Editing a minibinder against a gamma-butyrobetaine hydroxylase-like domain

A tyrosine on one of the target's strands is the landmark of this site, with its ring set against a helix of the binder. The target was a gamma-butyrobetaine hydroxylase-like N-terminal domain-containing protein from Pseudomonadota, possibly just one domain of it, and the binder was a 74-residue minibinder. None of these binders was made or tested, so the structures and binding effects are all computed.

Target sequence: MPYPTDITLKKASRRLLISFDDGQTFDYSCEFLRVYSQSAEVTGHAPGQEKLQLDKQDVGIEAISPVGNYAIRLHFDDGHDSGLYTWERLYELGQNYQACWVDYLRRVMRAGHSHPDLTRLKKEAGK

Starting binder: SERLYELIEEFFEGKLNYEEKEELLPLIHEELKRDDISPEFREFLIDVAEDATREMEKEQGKPLVPISIEEENQ

A model of the two together, with the target as the first chain:
């Protein structure tokens, strides 16, 4: 089980950087962590009831609370603070960051909404 | 699980020493892995773990987790 050796929140940049004891360092946007929060508000009460989180581009993290030696609770400045992030979850999200982000953008598109990253990707794939 | 509830009860009575908080935290972690606990009970367990962690940090005089916050100049 990887254990974090450094957790650094860059508030102005809205990024969370985590280095693990296996030498890997992951860089998460606050938006990414917010839309992948493991809380009832986001995941729902049962499998298949996940709630698509929209319009979180400007959300930051205002505080981080340790929960034992195995997790952190992130306090977002939109008032969301019910998500728990274990080291295992953070490592998984870090390893799969780009794939998760693409999946999120696809879900946004399928729901009929826009996102700056979708607009950029459409321009780059265009003629 | 019976030990978990015993420790939680004693925690709210202010009776746990540092070693018992160290025992409590992994038991909460294992309970949180269950997919059949209510969201309300999940939040309760997280709150207890957060509070116990805060108490342990005060007793040790140092953080349990290596967190730093950078404001960054604009």
């Amino acid at each position: 089980m990887p254990y974090p050796t450094d957790i650094t929140l860059k508030k102005a940049s809205r990024r969370l950087l985590i280095s693990f004891d296996d030498g890997q360092t992951f860089d998460y946007s606050c938006e990414f962590l917010r839309v992948y929060s493991q809380s009832a508000e986001v995941t729902g009460h049962a499998p298949g009831q996940e709630k698509l989180q929209l319009d979180k581009q400007d959300v930051g993290i205002e505080a981080i609370s340790p929960v034992g030696n195995y997790a952190i609770r992130l306090h977002f400045d939109d008032g969301h603070d019910s998500g728990l992030y274990t080291w295992e979850r953070l490592y998984e999200l870090g390893q799969n960051y780009q794939a998760c982000w693409v999946d999120y953008l696809r879900r946004v598109m399928r729901a009929g909404h826009s996102h700056p990253d979708l607009t950029r990707l459409k321009k780059e794939a265009g003629k | 699980s019976e030990r978990l509830y015993e420790l939680i009860e004693e925690f709210f009575e202010g009776k746990l020493n540092y070693e018992e908080k160290e025992e409590l935290l992994p038991l909460i972690h294992e309970e949180l892995k269950r997919d059949d606990i209510s969201p309300e009970f999940r939040e309760f367990l997280i709150d207890v773990a957060e509070d116990a962690t805060r108490e342990m940090e005060k007793e040790q005089g140092k953080p349990l987790v290596p967190i730093s916050i950078e404001e960054e100049n604009q």

At the start, binder helix 2 met that tyrosine, target Y70, while helix 3 lay across target V67, R73 and L84. Binder residues 66 to 70 ran along the target strand from I7 to K11, pairing backbone to backbone. Each design was built on the best one so far, called the working design. Edits always refer to the binder, and both chains happen to have a P66.

For the variant with E57->Y, V65->I and P66->N, the interface was predicted to bind worse than the start. The tyrosine in helix 3 leaned more fully on target P66, but I65 in the following loop left that proline for target Y3 and I7, keeping target W87. Binder N66 traded packing against target T5 and D6 for a hydrogen bond to D6. The new contacts may not have repaid the old ones, though no single edit can be blamed.

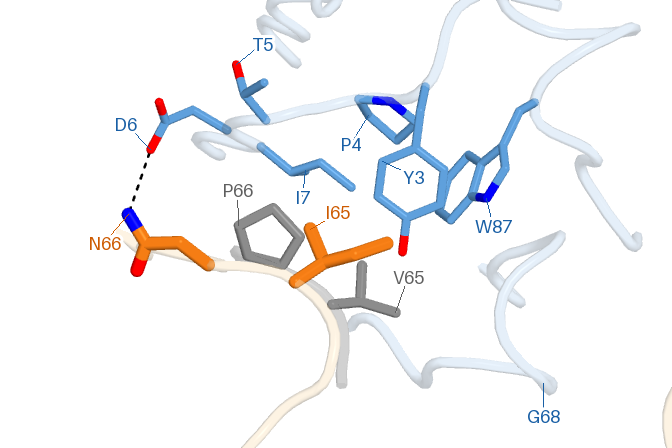
V65->I and P66->N near target Y3, D6, I7 and W87, with old side chains gray, new ones orange and target residues blue. These views use one predicted model apiece and draw its polar contacts as dashes; the text counts only contacts that most of the models share.

Put simply, E57->T, E71->R and E72->Q were expected to make this binder stick far less tightly. The variant could not be placed reliably, so there were no new contacts to read. Previously, binder E71 had formed a salt bridge with target K11, and binder E72 had sat by target K10 while hydrogen bonding to target A12 and S13. Removing negative charge beside these lysines is one plausible cause.

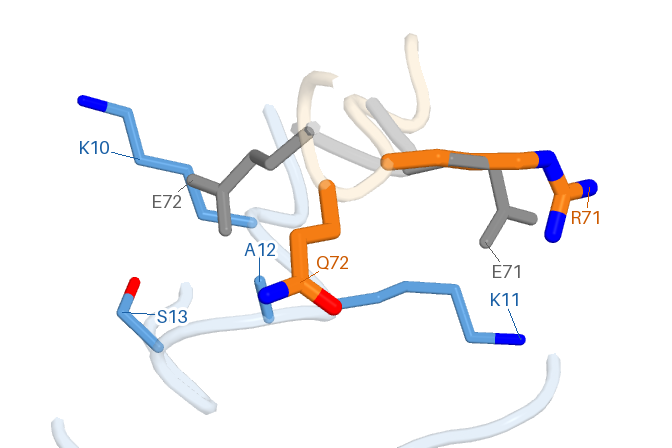
E72->Q and E71->R beside target K10, K11, A12 and S13.

Introducing L25->M, E70->Q and Q74->E lowered predicted binding. In helix 2, M25 still touched target G68 but lost the hydrogen bond from its backbone to target Y70. Binder Q70 preserved the strand pairing, and position 74 had no lasting contact either way. The visible change was at 25, which doesn't establish it as the cause.

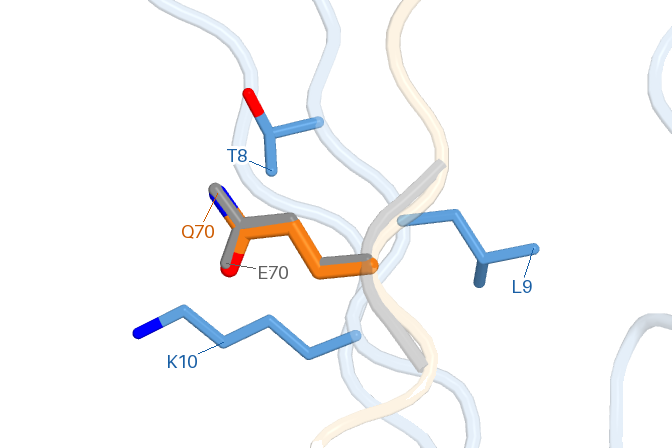
E70->Q alongside target T8, L9 and K10.

Looking at H29->D, E50->V and S68->I, the computed verdict was unfavorable. Binder D29 stayed against target Y70. In helix 3, V50 still touched target S65, but could neither hydrogen bond to it nor form the salt bridge with target R73. Binder I68 kept its backbone pairing and lost the hydrogen bond to target T8. Leaving polar target groups without partners may have hurt, as may a charge beside the tyrosine.

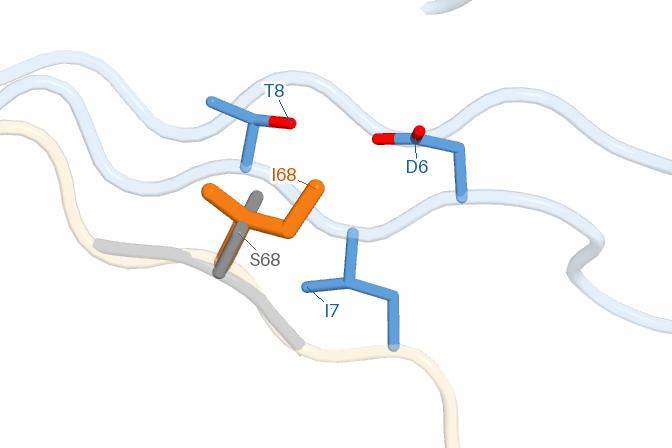
S68->I alongside target D6, I7 and T8.

Relative to the working design, still the starting sequence, P26->F, E50->T and E72->D strengthened the modelled association. Binder F26 made no consistent target contact. Binder T50 let go of target S65 and held target R73 by a hydrogen bond instead of a salt bridge. That arginine also lost its bridge to binder E43 and gained packing from binder I46. In the tail, D72 kept the hydrogen bonds to target A12 and S13 and added one to the backbone of target K11. The shorter acid may fit that spot better, but the credit belongs to the group, and all three edits were carried forward.

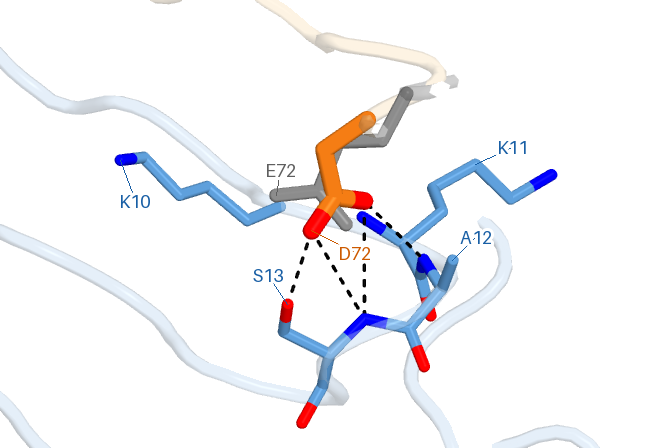
E72->D with target K10, K11, A12 and S13.

Basically, R54->Q left predicted binding about where it was. The helix 3 arginine had only grazed target S65, and the glutamine found no regular partner, so there was probably little to lose. The edit was not kept.

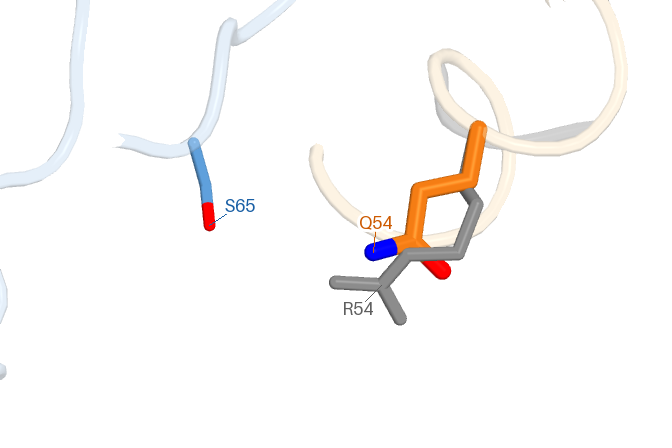
R54->Q near target S65.

With I28->K, L32->G and I46->A, the interface was computed to bind far worse, and no dependable bound arrangement emerged. Binder I46 had rested against target R73 and L84, while binder I28 and L32 had brushed target Y70 and L84, respectively. Stripping these hydrophobic side chains, and putting glycine in a helix, could have damaged the binder's own fold as well as the interface.

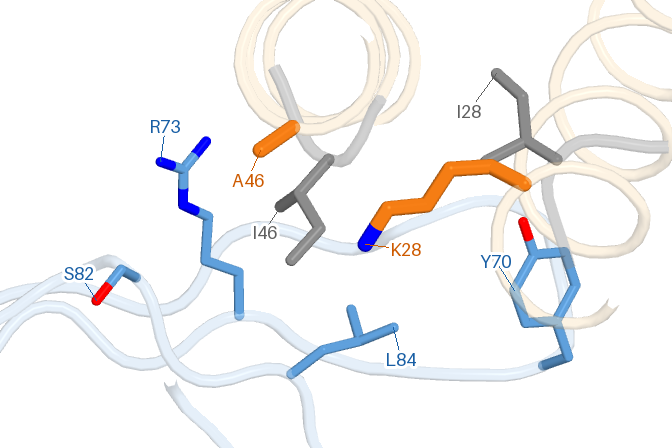
I46->A and I28->K laid onto the earlier design's pose, near target Y70, R73, S82 and L84.

In short, I67->D alone made the binder stick far less tightly in the prediction. The strand isoleucine had nestled among target I7, I64 and P66, whereas the aspartate reached only I7. Further along, binder D72 lost its bond to the backbone of target K11. The likely lesson is that this greasy patch needs a hydrocarbon side chain, since a carboxylate pays to shed water and gets little back there.

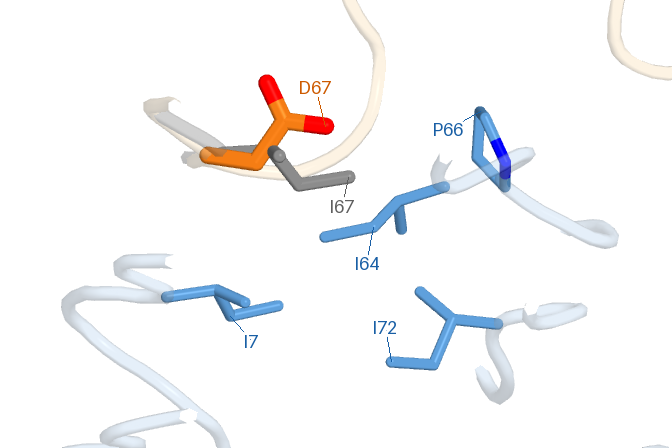
I67->D among target I7, I64, P66 and I72.

Introducing D35->E and V65->L raised predicted binding. Loop position 35 had no sustained target contact before or after, and binder L65 met target P66 and W87 just as valine had. Leucine may fill the space by those rings more snugly, but the contacts don't explain the gain or separate the edits. Both joined the working design.

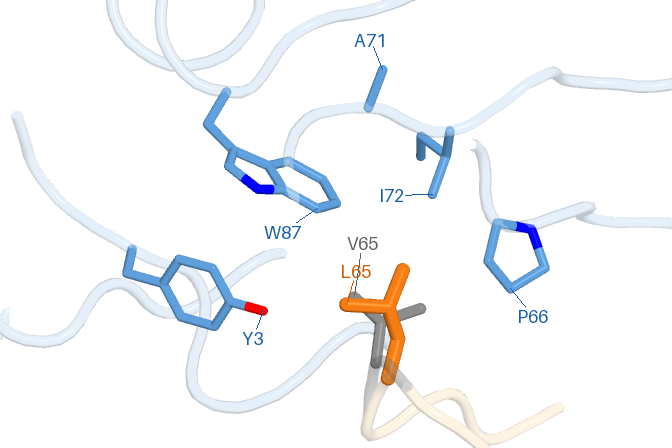
V65->L near target Y3, P66 and W87.

For R42->L, the predicted verdict was roughly neutral. The helix 3 arginine had donated a hydrogen bond to the backbone of target Q38, and leucine made no stable contact in its place. That bond was apparently worth little overall, as often happens when water can substitute. The working design kept its arginine.

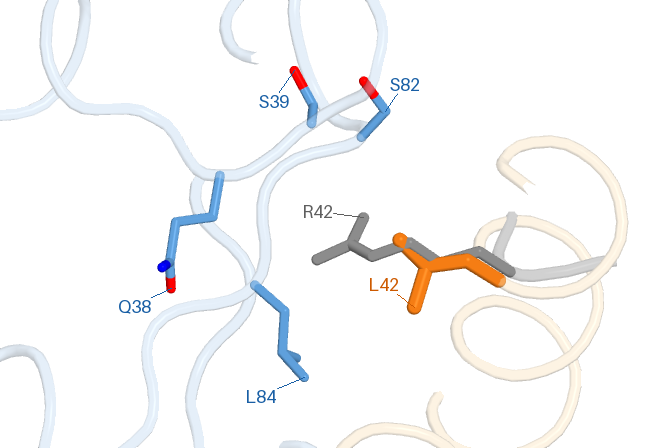
R42->L near target Q38, S39, S82 and L84.

Compared with the working design, L25->F and Q74->N greatly weakened the modelled association. Binder F25 left target G68 to lie against target Y70, L84 and T86, and binder N74 engaged target A12 and the backbone of S13. But the binder shifted. Its E22 and F26 took over target Y70 from its H29, and helix 3 lost contacts with target Q38 and R73. The bulky ring may have levered the helices out of place, so new local contacts need not mean a better interface.

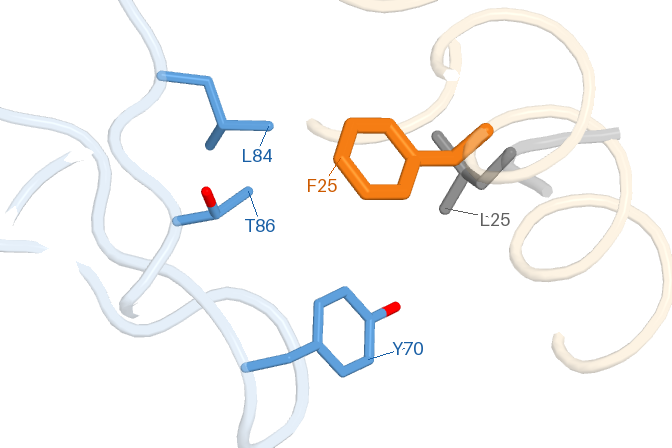
L25->F with target Y70, L84 and T86, the old binder laid onto the new pose.

The variant carrying E43->M, I46->Y and D72->G was predicted to bind far worse. Binder M43 stayed on target S82, while binder Y46 kept target L84 but exchanged target R73 for S82. Glycine at 72 lost all the aspartate's hydrogen bonds to target K11, A12 and S13. Losing that network is a reasonable suspect, though the larger ring at 46 may have contributed.

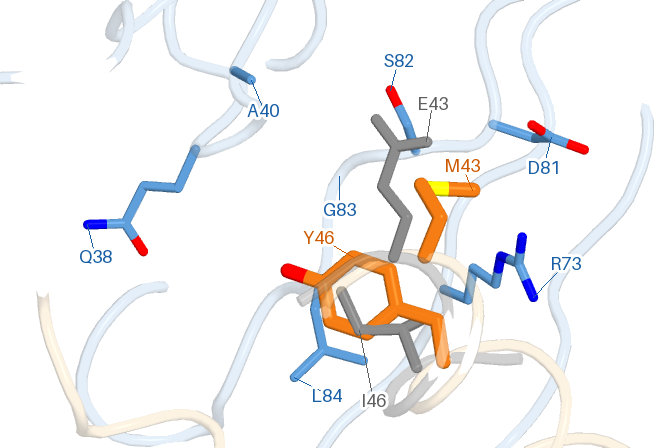
I46->Y and E43->M near target R73, S82 and L84.

Put simply, E71->R was expected to leave the binder sticking about as before. In the working design this tail glutamate only skimmed target K11, and the arginine settled on nothing, which would explain why a charge reversal was tolerated. It was not kept. The result hints that the earlier loss involving E71->R owed more to its companion edits, although the background differed.

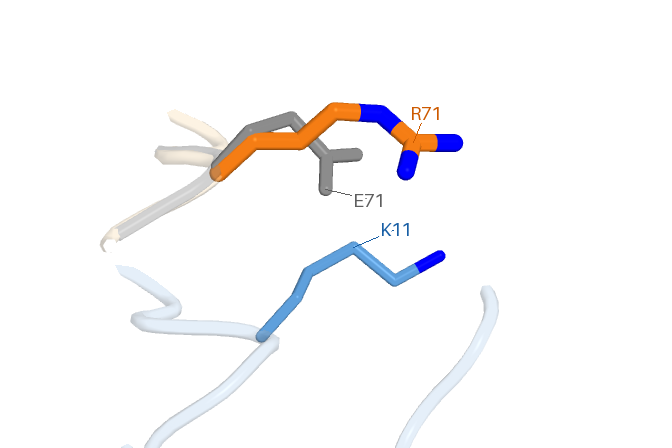
E71->R near target K11.

Introducing L25->T, E57->M and I67->V sharply lowered predicted binding, leaving no trustworthy placement to inspect. Binder L25 had contacted target G68 and Y70, E57 had hardly reached target P66, and I67 had covered the patch at target I7 and I64. Valine might underfill that patch, and threonine suits helices less well than leucine, but both explanations are guesses.

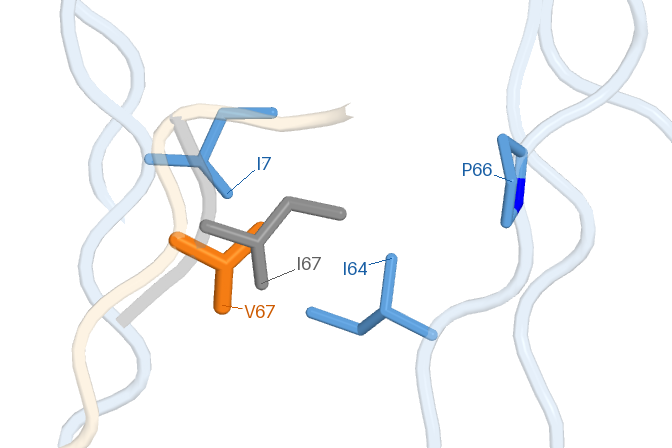
I67->V with target I7, I64 and P66.

Looking at R42->E, D47->F and E71->P, the computed verdict was strongly unfavorable. Binder E42 lost the bond to target Q38, F47 gave up the salt bridge to target R73, and P71 had no firm contact. Binder I46 also slipped off target L84, and binder D72 lost its bond to target K11. Since positions 42 and 71 had each tolerated a change, suspicion falls on the lost salt bridge, but an acid at 42 or a rigid proline at 71 could do harm of its own.

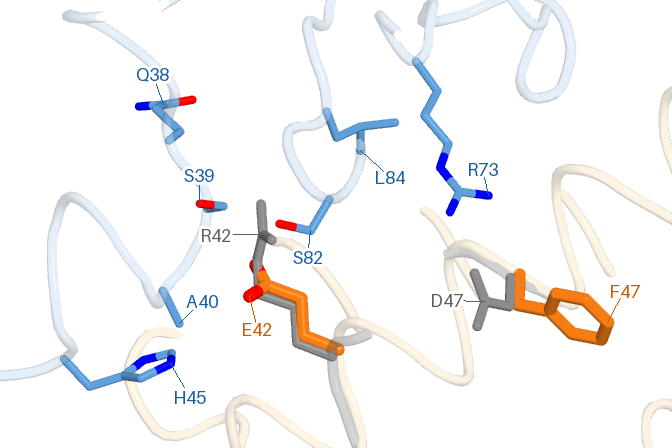
R42->E and D47->F near target Q38, A40, H45 and R73.

Against the working design, P66->L and S68->Q weakened the predicted association. Binder L66 lost the proline's packing with target T5 and D6 and its backbone hydrogen bond to target I7. Binder Q68 stayed paired and added contact with target T8. Proline restricts the backbone, so replacing it may have loosened the entry into the strand.

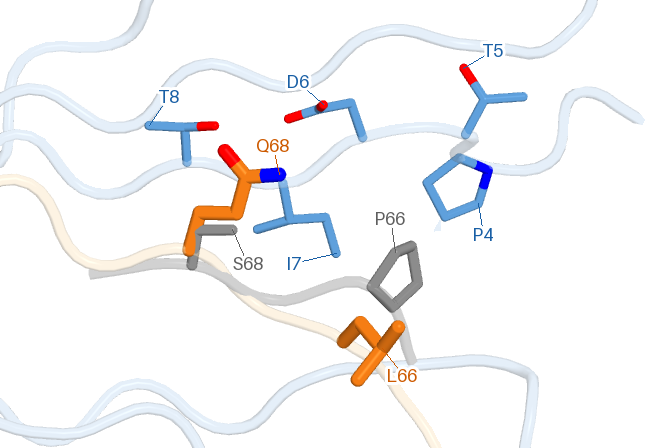
S68->Q and P66->L along target T5, D6, I7 and T8.

Basically, H29->M pushed predicted binding upward. Both side chains lay against target Y70, but flexible, nonpolar methionine may fit an aromatic ring better. The surroundings adjusted too: binder T53 and L64 gained packing with target G68, while binder L25 lost its contacts with target G68 and Y70, and binder I67 came off target P66. The edit was kept.

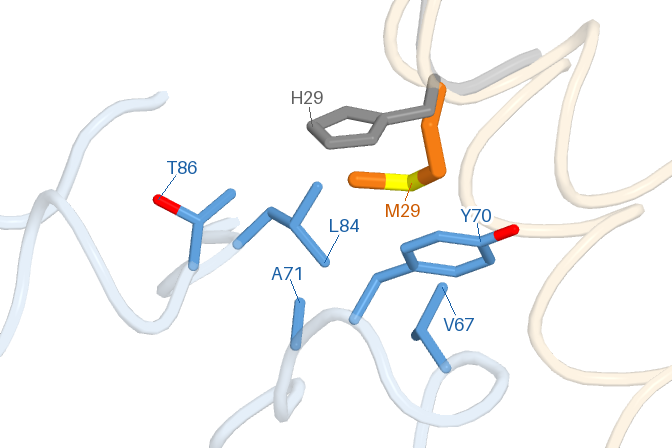
H29->M near target V67, Y70 and L84.

That design was the best overall. It carried P26->F, H29->M, D35->E, E50->T, V65->L and E72->D, and was predicted to bind far better than the start, with a confidently modelled interface.

Final binder: SERLYELIEEFFEGKLNYEEKEELLFLIMEELKREDISPEFREFLIDVATDATREMEKEQGKPLLPISIEEDNQ

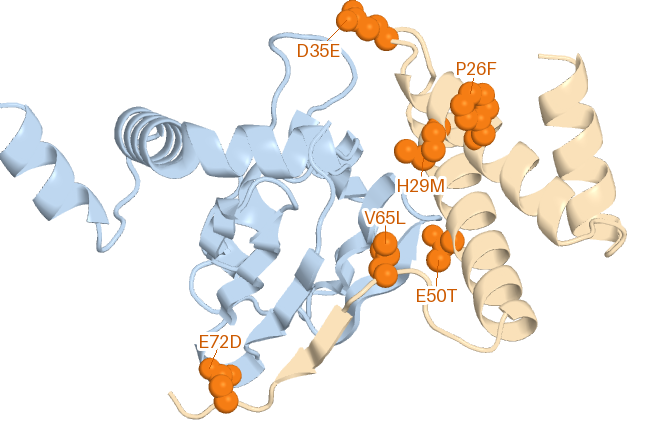
The whole final complex, with the target pale blue, the binder pale orange and side chains that differ from the start as orange spheres.

For this target, the predictions favored a binder strand paired with target I7 to K11, with isoleucine at binder 67 on the hydrophobic patch by target I7 and I64. They also favored methionine over histidine at binder 29, against target Y70. Single edits supported both side-chain choices. Grouped edits pointed less firmly to leucine at binder 65 by target W87, proline at 66 leading into the strand, and a short acid at 72 accepting hydrogen bonds from target K11 to S13. Around target R73, the favored arrangement was binder I46 for packing, D47 for a salt bridge and T50 for a hydrogen bond.

Binder positions 42, 54 and 71 each tolerated the one substitution tried alone. The clearest thing to avoid was an acid at 67. The predictions also went against designs that stripped hydrophobic side chains from the helices, removed the acid at 47 or 72, or replaced binder L25 or P66.